Side-chain substitutions in a minibinder against a HicB family protein

The target is a protein of a HicB family toxin-antitoxin system from Bifidobacterium.

Target sequence: MIYQVDIEPDGKYWNISVPQINRVTQARTLGEVESMAKDLISIMTEERDPQIEVQMHLPSLVEEALRLKVEAKEAERRARKSMAGAVHLLHDEGVPYREIGQILGISHQRAQQLASA

Starting binder sequence: MTELERDEEKLENNVFLFKLKALRVARDYDEGKLSEEELEKAIDELVFMAEIIVDLAERIEAQQ

This is the structural model for those sequences.
Amino acid sequence: MIYQVDIEPDGKYWNISVPQINRVTQARTLGEVESMAKDLISIMTEERDPQIEVQMHLPSLVEEALRLKVEAKEAERRARKSMAGAVHLLHDEGVPYREIGQILGISHQRAQQLASA
Amino acid sequence: MTELERDEEKLENNVFLFKLKALRVARDYDEGKLSEEELEKAIDELVFMAEIIVDLAERIEAQQ
């Protein structure tokens, strides 16, 4: 069974809630959350190494910023893959890397690098 | 539910959890299941839990 572990800031501590056992505990730092959550579950259920999934609940402004950062990282990954495909296509058609760089707005060294990825 | 009521529920929960952990540690020690290092860690964790209980009680008092 995988326990849902919901965490949120609460004063100088992180509040840790495990709804499946209807209990809470706290951690001083994010690094202590896993151990404190597992300890709570073990005390209540006597399971030795319970499996958990941690969900952090932050103010909506913070969550939006993090979501946008993840989206930017994914967009960059997709752009690199698409650019590599464009380089391969143009090179297969016989376009020299120097001209591929001019077409795609990158250096010919970068075009060669993408072609070998 | 008010902030005071939430804090009171947390205090009750934490006192209950403290008692259970203390009894678990005593049982495990009596049964020879704890190394000296594991016992020391368990005692440190109980002390931390007591600190949280005190902080919650002070927070509740400040709201009254």

However plausible they seem, the structures and binding effects described here are computed predictions, not measurements.

Step 1. Ile52Asp and Asp55Leu, both in the binder's second helix, together make predicted binding far weaker than in the starting design, which remains the reference. Ile52 lies against target Tyr13 and Gln26, and Asp55 hydrogen-bonds to the same tyrosine. The variant cannot be placed reliably on the target. Putting charge into a packed site and removing a hydrogen bond could each be costly, but their effects cannot be separated.

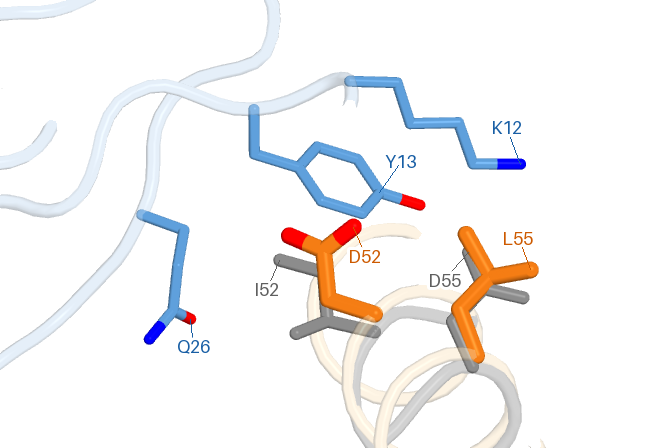
Ile52Asp and Asp55Leu are overlaid on the reference pose near target Lys12, Tyr13 and Gln26, with old side chains gray, new ones orange and target residues blue. The close-ups each come from a single predicted structure, whose polar contacts are dashed; the text counts only contacts that most of the models share.

Step 2. With Lys10Glu in the first helix and Phe48Gln in the second, predicted affinity decreases sharply, and both are discarded. Lys10 forms a salt bridge with target Asp10, while Phe48 covers target Tyr13, Gln26, Ala27, Arg28 and Met36. No dependable complex emerges, perhaps because of charge repulsion, the missing aromatic surface, or both.

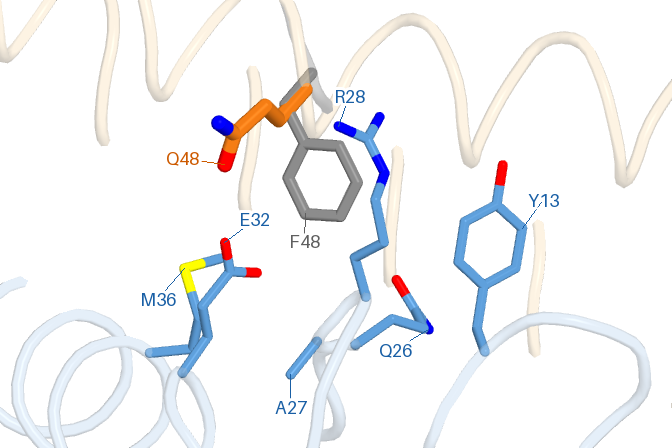
Phe48Gln is overlaid on the reference pose among target Tyr13, Gln26, Ala27, Arg28 and Met36.

Step 3. Leu17Tyr, in the first helix, is expected to help, and the variant becomes the reference. Leucine touches target Leu40 and Ile43. Tyrosine keeps these contacts, extends to target Thr25 and Met44, and hydrogen-bonds to target Asp39 and the backbone of Leu40. The larger ring appears to fill this mostly nonpolar site more completely.

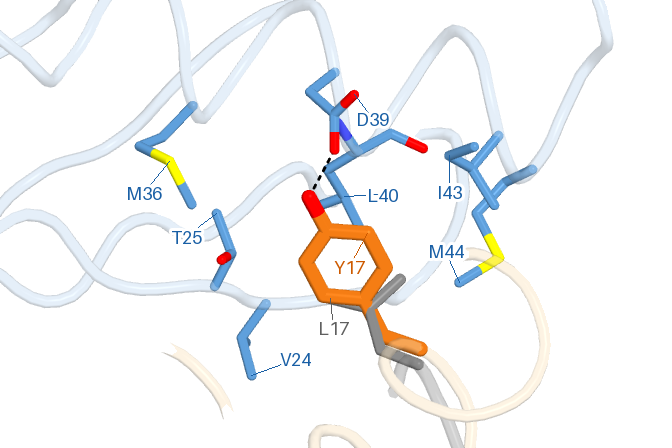
Leu17Tyr is shown with target Thr25, Asp39, Leu40, Ile43 and Met44.

Step 4. The Tyr17Arg variant is predicted to bind far worse, so tyrosine stays. The ring's close fit gives way to an uncertain binding arrangement. Although arginine could in principle pair with target Asp39, its flexible, charged side chain probably suits target Leu40, Ile43 and Met44 poorly.

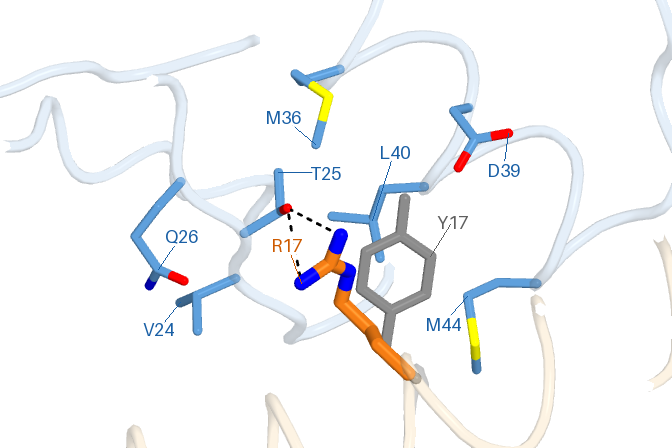
Tyr17Arg is shown with target Thr25, Met36, Asp39, Leu40 and Met44.

Step 5. Tyr17Phe leaves predicted affinity about the same and is not adopted. Phenylalanine loses the hydroxyl's hydrogen bonds but sits against target Thr25, Asp39, Leu40, Ile43 and Met44, and binder Arg24 gains a hydrogen bond to target Ser42. This suggests that the ring, more than the hydroxyl, accounts for the advantage over leucine.

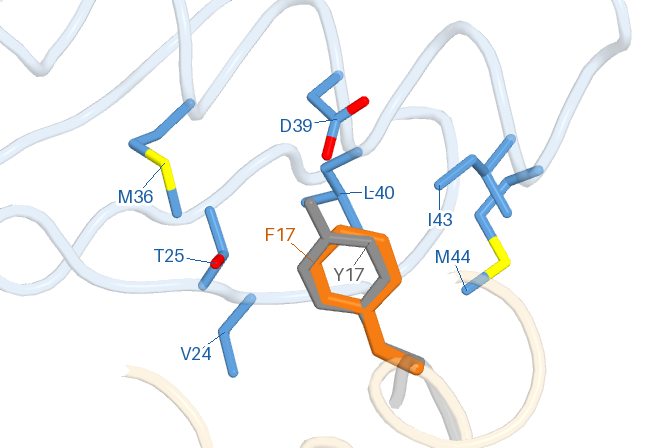
Tyr17Phe appears among target Thr25, Asp39, Leu40, Ile43 and Met44.

Step 6. Asn13Phe, in the first helix, is expected to hurt and is set aside. Asparagine touches target Arg23 and Val24 and hydrogen-bonds to the Val24 backbone, part of a strand. Phenylalanine cannot make that bond and rests against target Arg23, Leu40 and Met44. Despite some gains elsewhere, binder Lys10 loses its salt bridge and binder Phe16 its packing, so the ring may also disturb its neighbours.

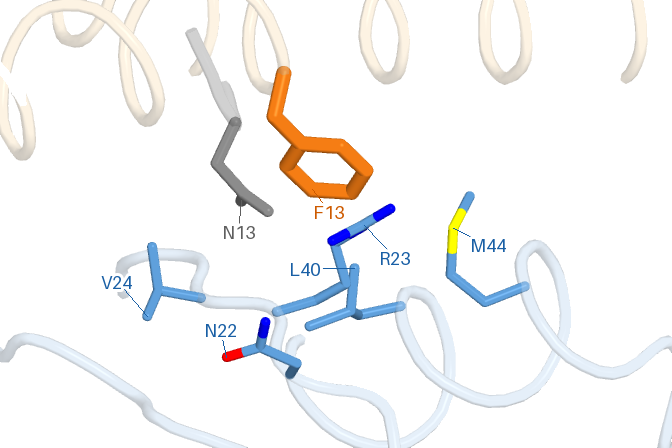
Asn13Phe is shown with target Arg23, Val24, Leu40 and Met44.

Step 7. When Asn13Arg and Arg24Phe are combined in the first helix, predicted affinity is much lower, and the reference stands. The pair replaces the asparagine bonded to the target Val24 backbone and an arginine resting on target Ile43. The variant's position on the target is too uncertain to interpret, and neither substitution can be blamed alone.

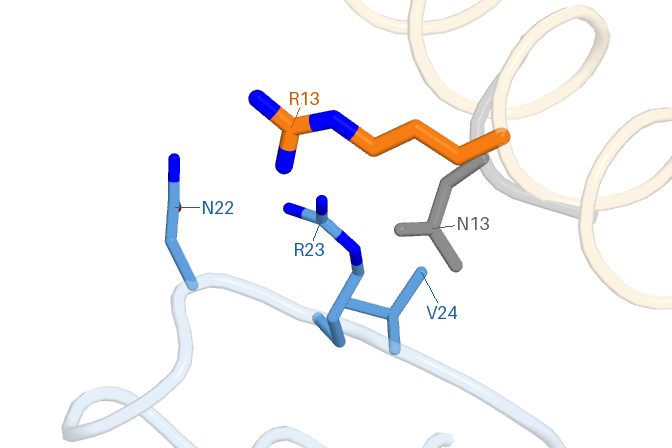
Asn13Arg appears beside target Asn22, Arg23 and Val24.

Step 8. Arg59Gln, late in the second helix, makes predicted binding weaker and is dropped. Arginine forms a salt bridge with target Asp10, whereas neutral glutamine finds no lasting partner. Target Arg28 also switches its salt bridge from binder Glu51 to Asp44, but the lost charge pair at position 59 is the simplest explanation.

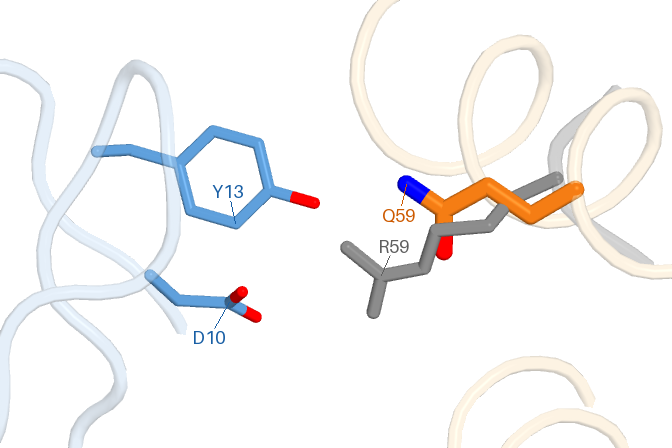
Arg59Gln is shown with target Asp10 and Tyr13.

Step 9. With Phe16Glu, in the first helix, predicted affinity increases, and the substitution joins Tyr17 in the reference. Phenylalanine lies against target Arg23 and Met44. Glutamate retains the methionine contact and forms a salt bridge with the arginine, which probably engages this partly charged site more fully. Binder Lys10 also gains contact with target Val24, and binder Arg24 a hydrogen bond to target Ser42.

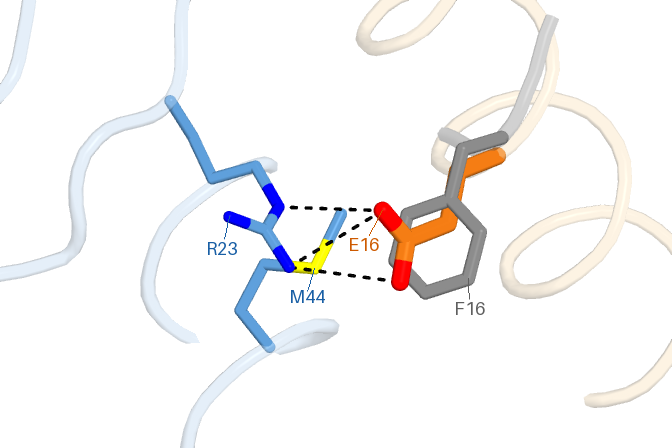
Phe16Glu appears beside target Arg23 and Met44.

Step 10. Leu20His, one turn further along, makes little difference to predicted binding, so leucine is retained. Leucine touches target Ile43 and Met44, histidine only Met44, and contacts shift at binder Tyr17 and Arg24. The position seems to tolerate a more polar side chain.

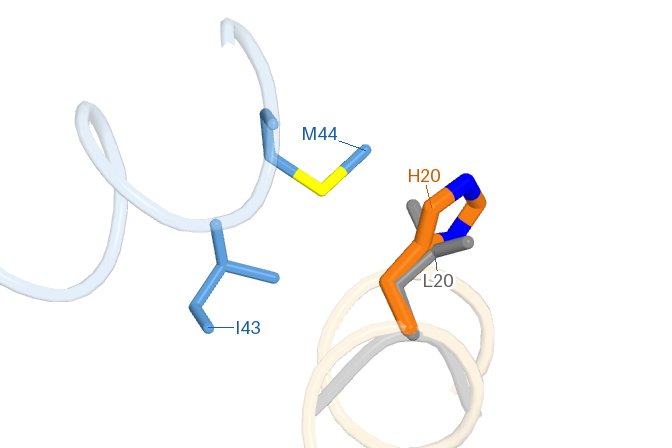
Leu20His is shown with target Ile43 and Met44.

Step 11. After Thr2Ser, in the loop at the binder's amino terminus, predicted affinity is essentially unchanged, and the reference stays. Neither residue makes lasting contact with the target, so the missing methyl group presumably has little to affect.

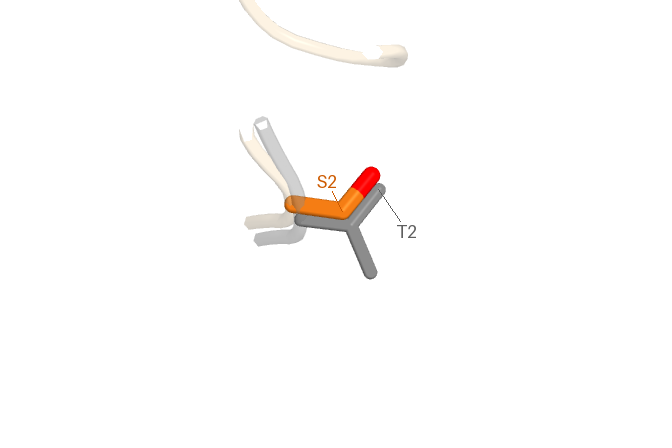
Thr2Ser is shown with no target residue near enough to draw.

Step 12. Asn13Ser and Tyr17Ser together are expected to hurt greatly, and neither is kept. No well-defined complex is predicted. Serine may be too short to reach the target Val24 backbone from position 13, and it offers little to replace the ring against target Leu40, Ile43 and Met44. The share due to each is unknown.

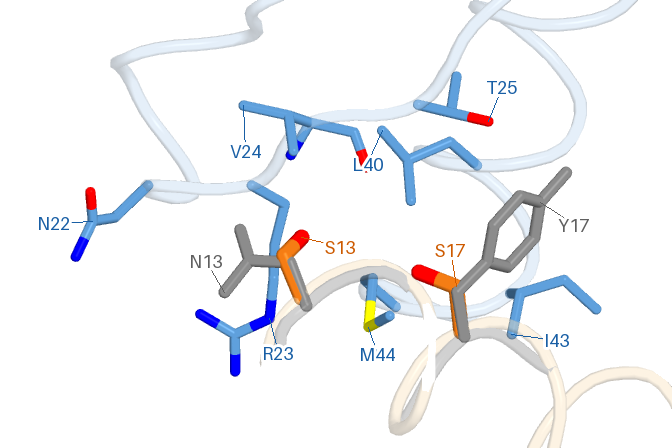
Asn13Ser and Tyr17Ser are overlaid on the reference pose near target Arg23, Val24, Thr25, Leu40, Ile43 and Met44.

Step 13. The Glu51Leu variant, altered in the second helix, is predicted to bind about as well as the reference and is not carried forward. Neither side chain holds a persistent target contact here. The salt bridge between Glu51 and target Arg28 appears only in some designs and is probably dispensable.

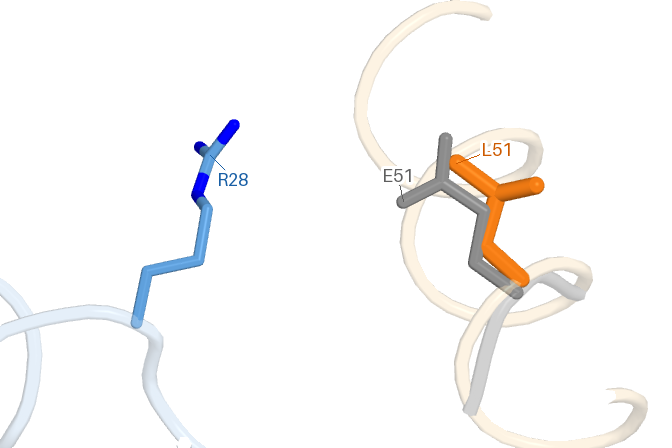
Glu51Leu appears near target Arg28.

Step 14. With Lys21Arg, in the first helix, predicted affinity is lower, and lysine stays. Both residues form a salt bridge with target Asp39 and touch target Ile43. Arginine also presses against Asp39, and binder Glu45 no longer sits close to that like charge. These contacts do not explain the loss.

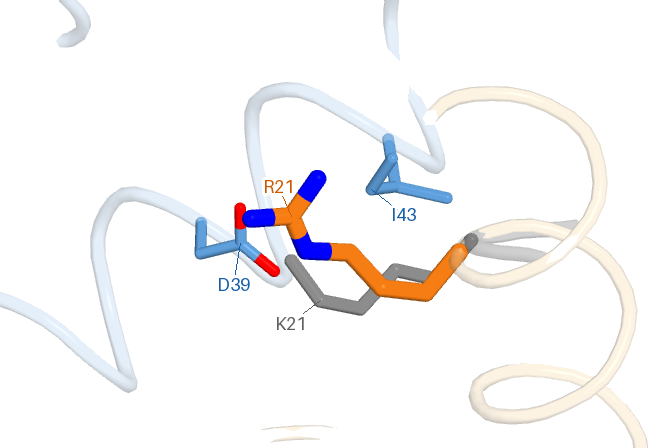
Lys21Arg is shown with target Asp39 and Ile43.

Step 15. Tyr17Phe combined with Ile52Val makes predicted binding stronger, and both enter the reference. Phe17 keeps the ring's packing without the hydrogen bond to target Asp39, and the smaller Val52 still meets target Tyr13 and Gln26. Among other shifts, binder Arg24 and Asp44 gain salt bridges with target Asp39 and Arg28, respectively, while binder Phe48 loses contact with target Met36. The helices may settle differently. Tyr17Phe was neutral in an earlier background, but Ile52Val is not tested alone, so the gain belongs to the pair.

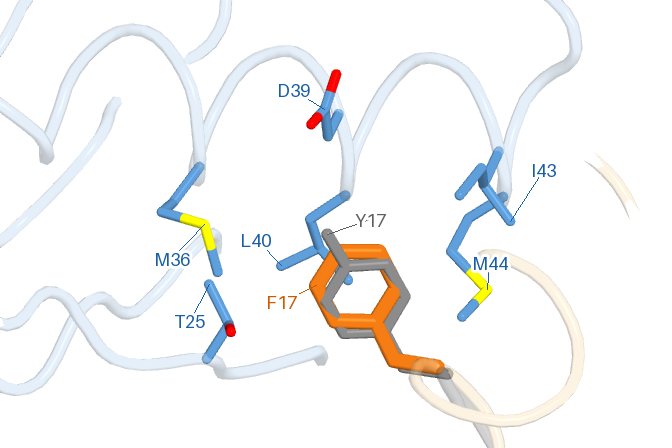
Tyr17Phe is shown with target Thr25, Met36, Asp39, Leu40, Ile43 and Met44.

Step 16. Glu16Trp has no clear effect on predicted affinity, and glutamate remains. Tryptophan gives up the salt bridge but spreads across target Arg23, Leu40, Ile43 and Met44, while binder Lys10, Asn13 and Leu20 lose some packing. Broad surface contact and charge pairing seem to be comparable solutions here.

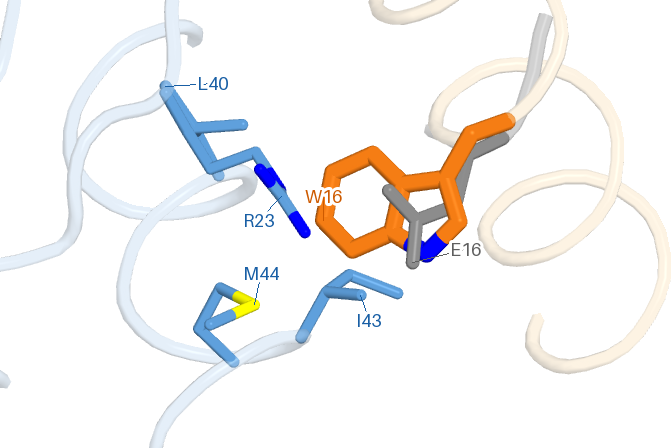
Glu16Trp appears among target Arg23, Leu40, Ile43 and Met44.

Step 17. The Lys21Met variant is predicted to bind better and becomes the reference. Methionine lies against target Asp39, giving up lysine's salt bridge to it and the contact with target Ile43. Binder Arg24 trades its own bridge with Asp39 for a hydrogen bond to the target Ser42 backbone, binder Phe48 regains target Met36 as binder Met49 loses it, and binder Glu51 pairs with target Arg28. The local contacts do not explain the gain, which may come from these wider adjustments.

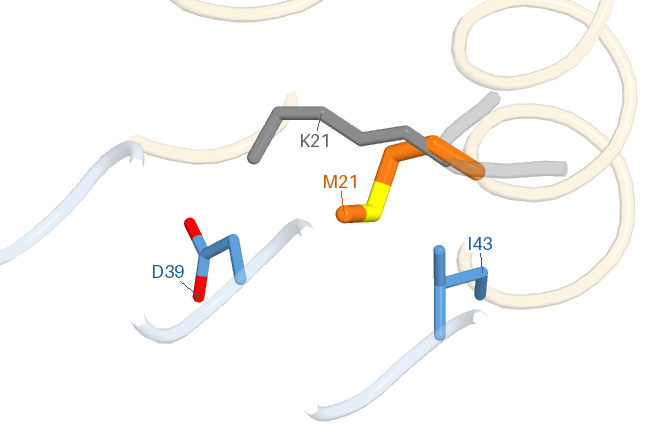
Lys21Met is shown with target Asp39 and Ile43.

The best design overall comes from step 17 and differs from the start by Phe16Glu, Leu17Phe, Lys21Met and Ile52Val. Its predicted affinity is far higher than the starting design's, and its interface is modelled with confidence.

Final binder sequence: MTELERDEEKLENNVEFFKLMALRVARDYDEGKLSEEELEKAIDELVFMAEVIVDLAERIEAQQ

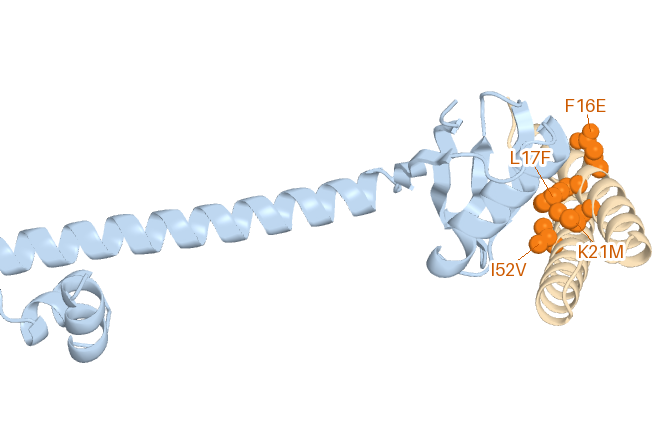
The final complex shows the target in pale blue and the binder in pale orange, with binder Glu16, Phe17, Met21 and Val52 as orange spheres.

Against this target, the predictions favor an aromatic ring at binder position 17, facing target Thr25, Leu40 and Ile43, with no need for a hydroxyl. Nearby, they favor asparagine at 13 for the target Val24 backbone, glutamate or tryptophan at 16 beside target Arg23 and Met44, and methionine over lysine or arginine at 21, despite the neighbouring target Asp39. Binder Phe48 and Val52 cover the patch around target Tyr13 and Gln26, and binder Arg59 supplies a favored positive charge for target Asp10. Binder Lys10, Arg24 and Asp55 add polar contacts, although the evidence for them, as for positions 48 and 52, comes only from paired substitutions. Binder positions 2, 20 and 51 tolerate the changes tried.

The predictions disfavor arginine at binder position 17 or 21, phenylalanine at 13 and glutamine at 59. They also weigh heavily against the combinations that remove the ring at 17 or 48, replace Asn13, or put a charge at 52.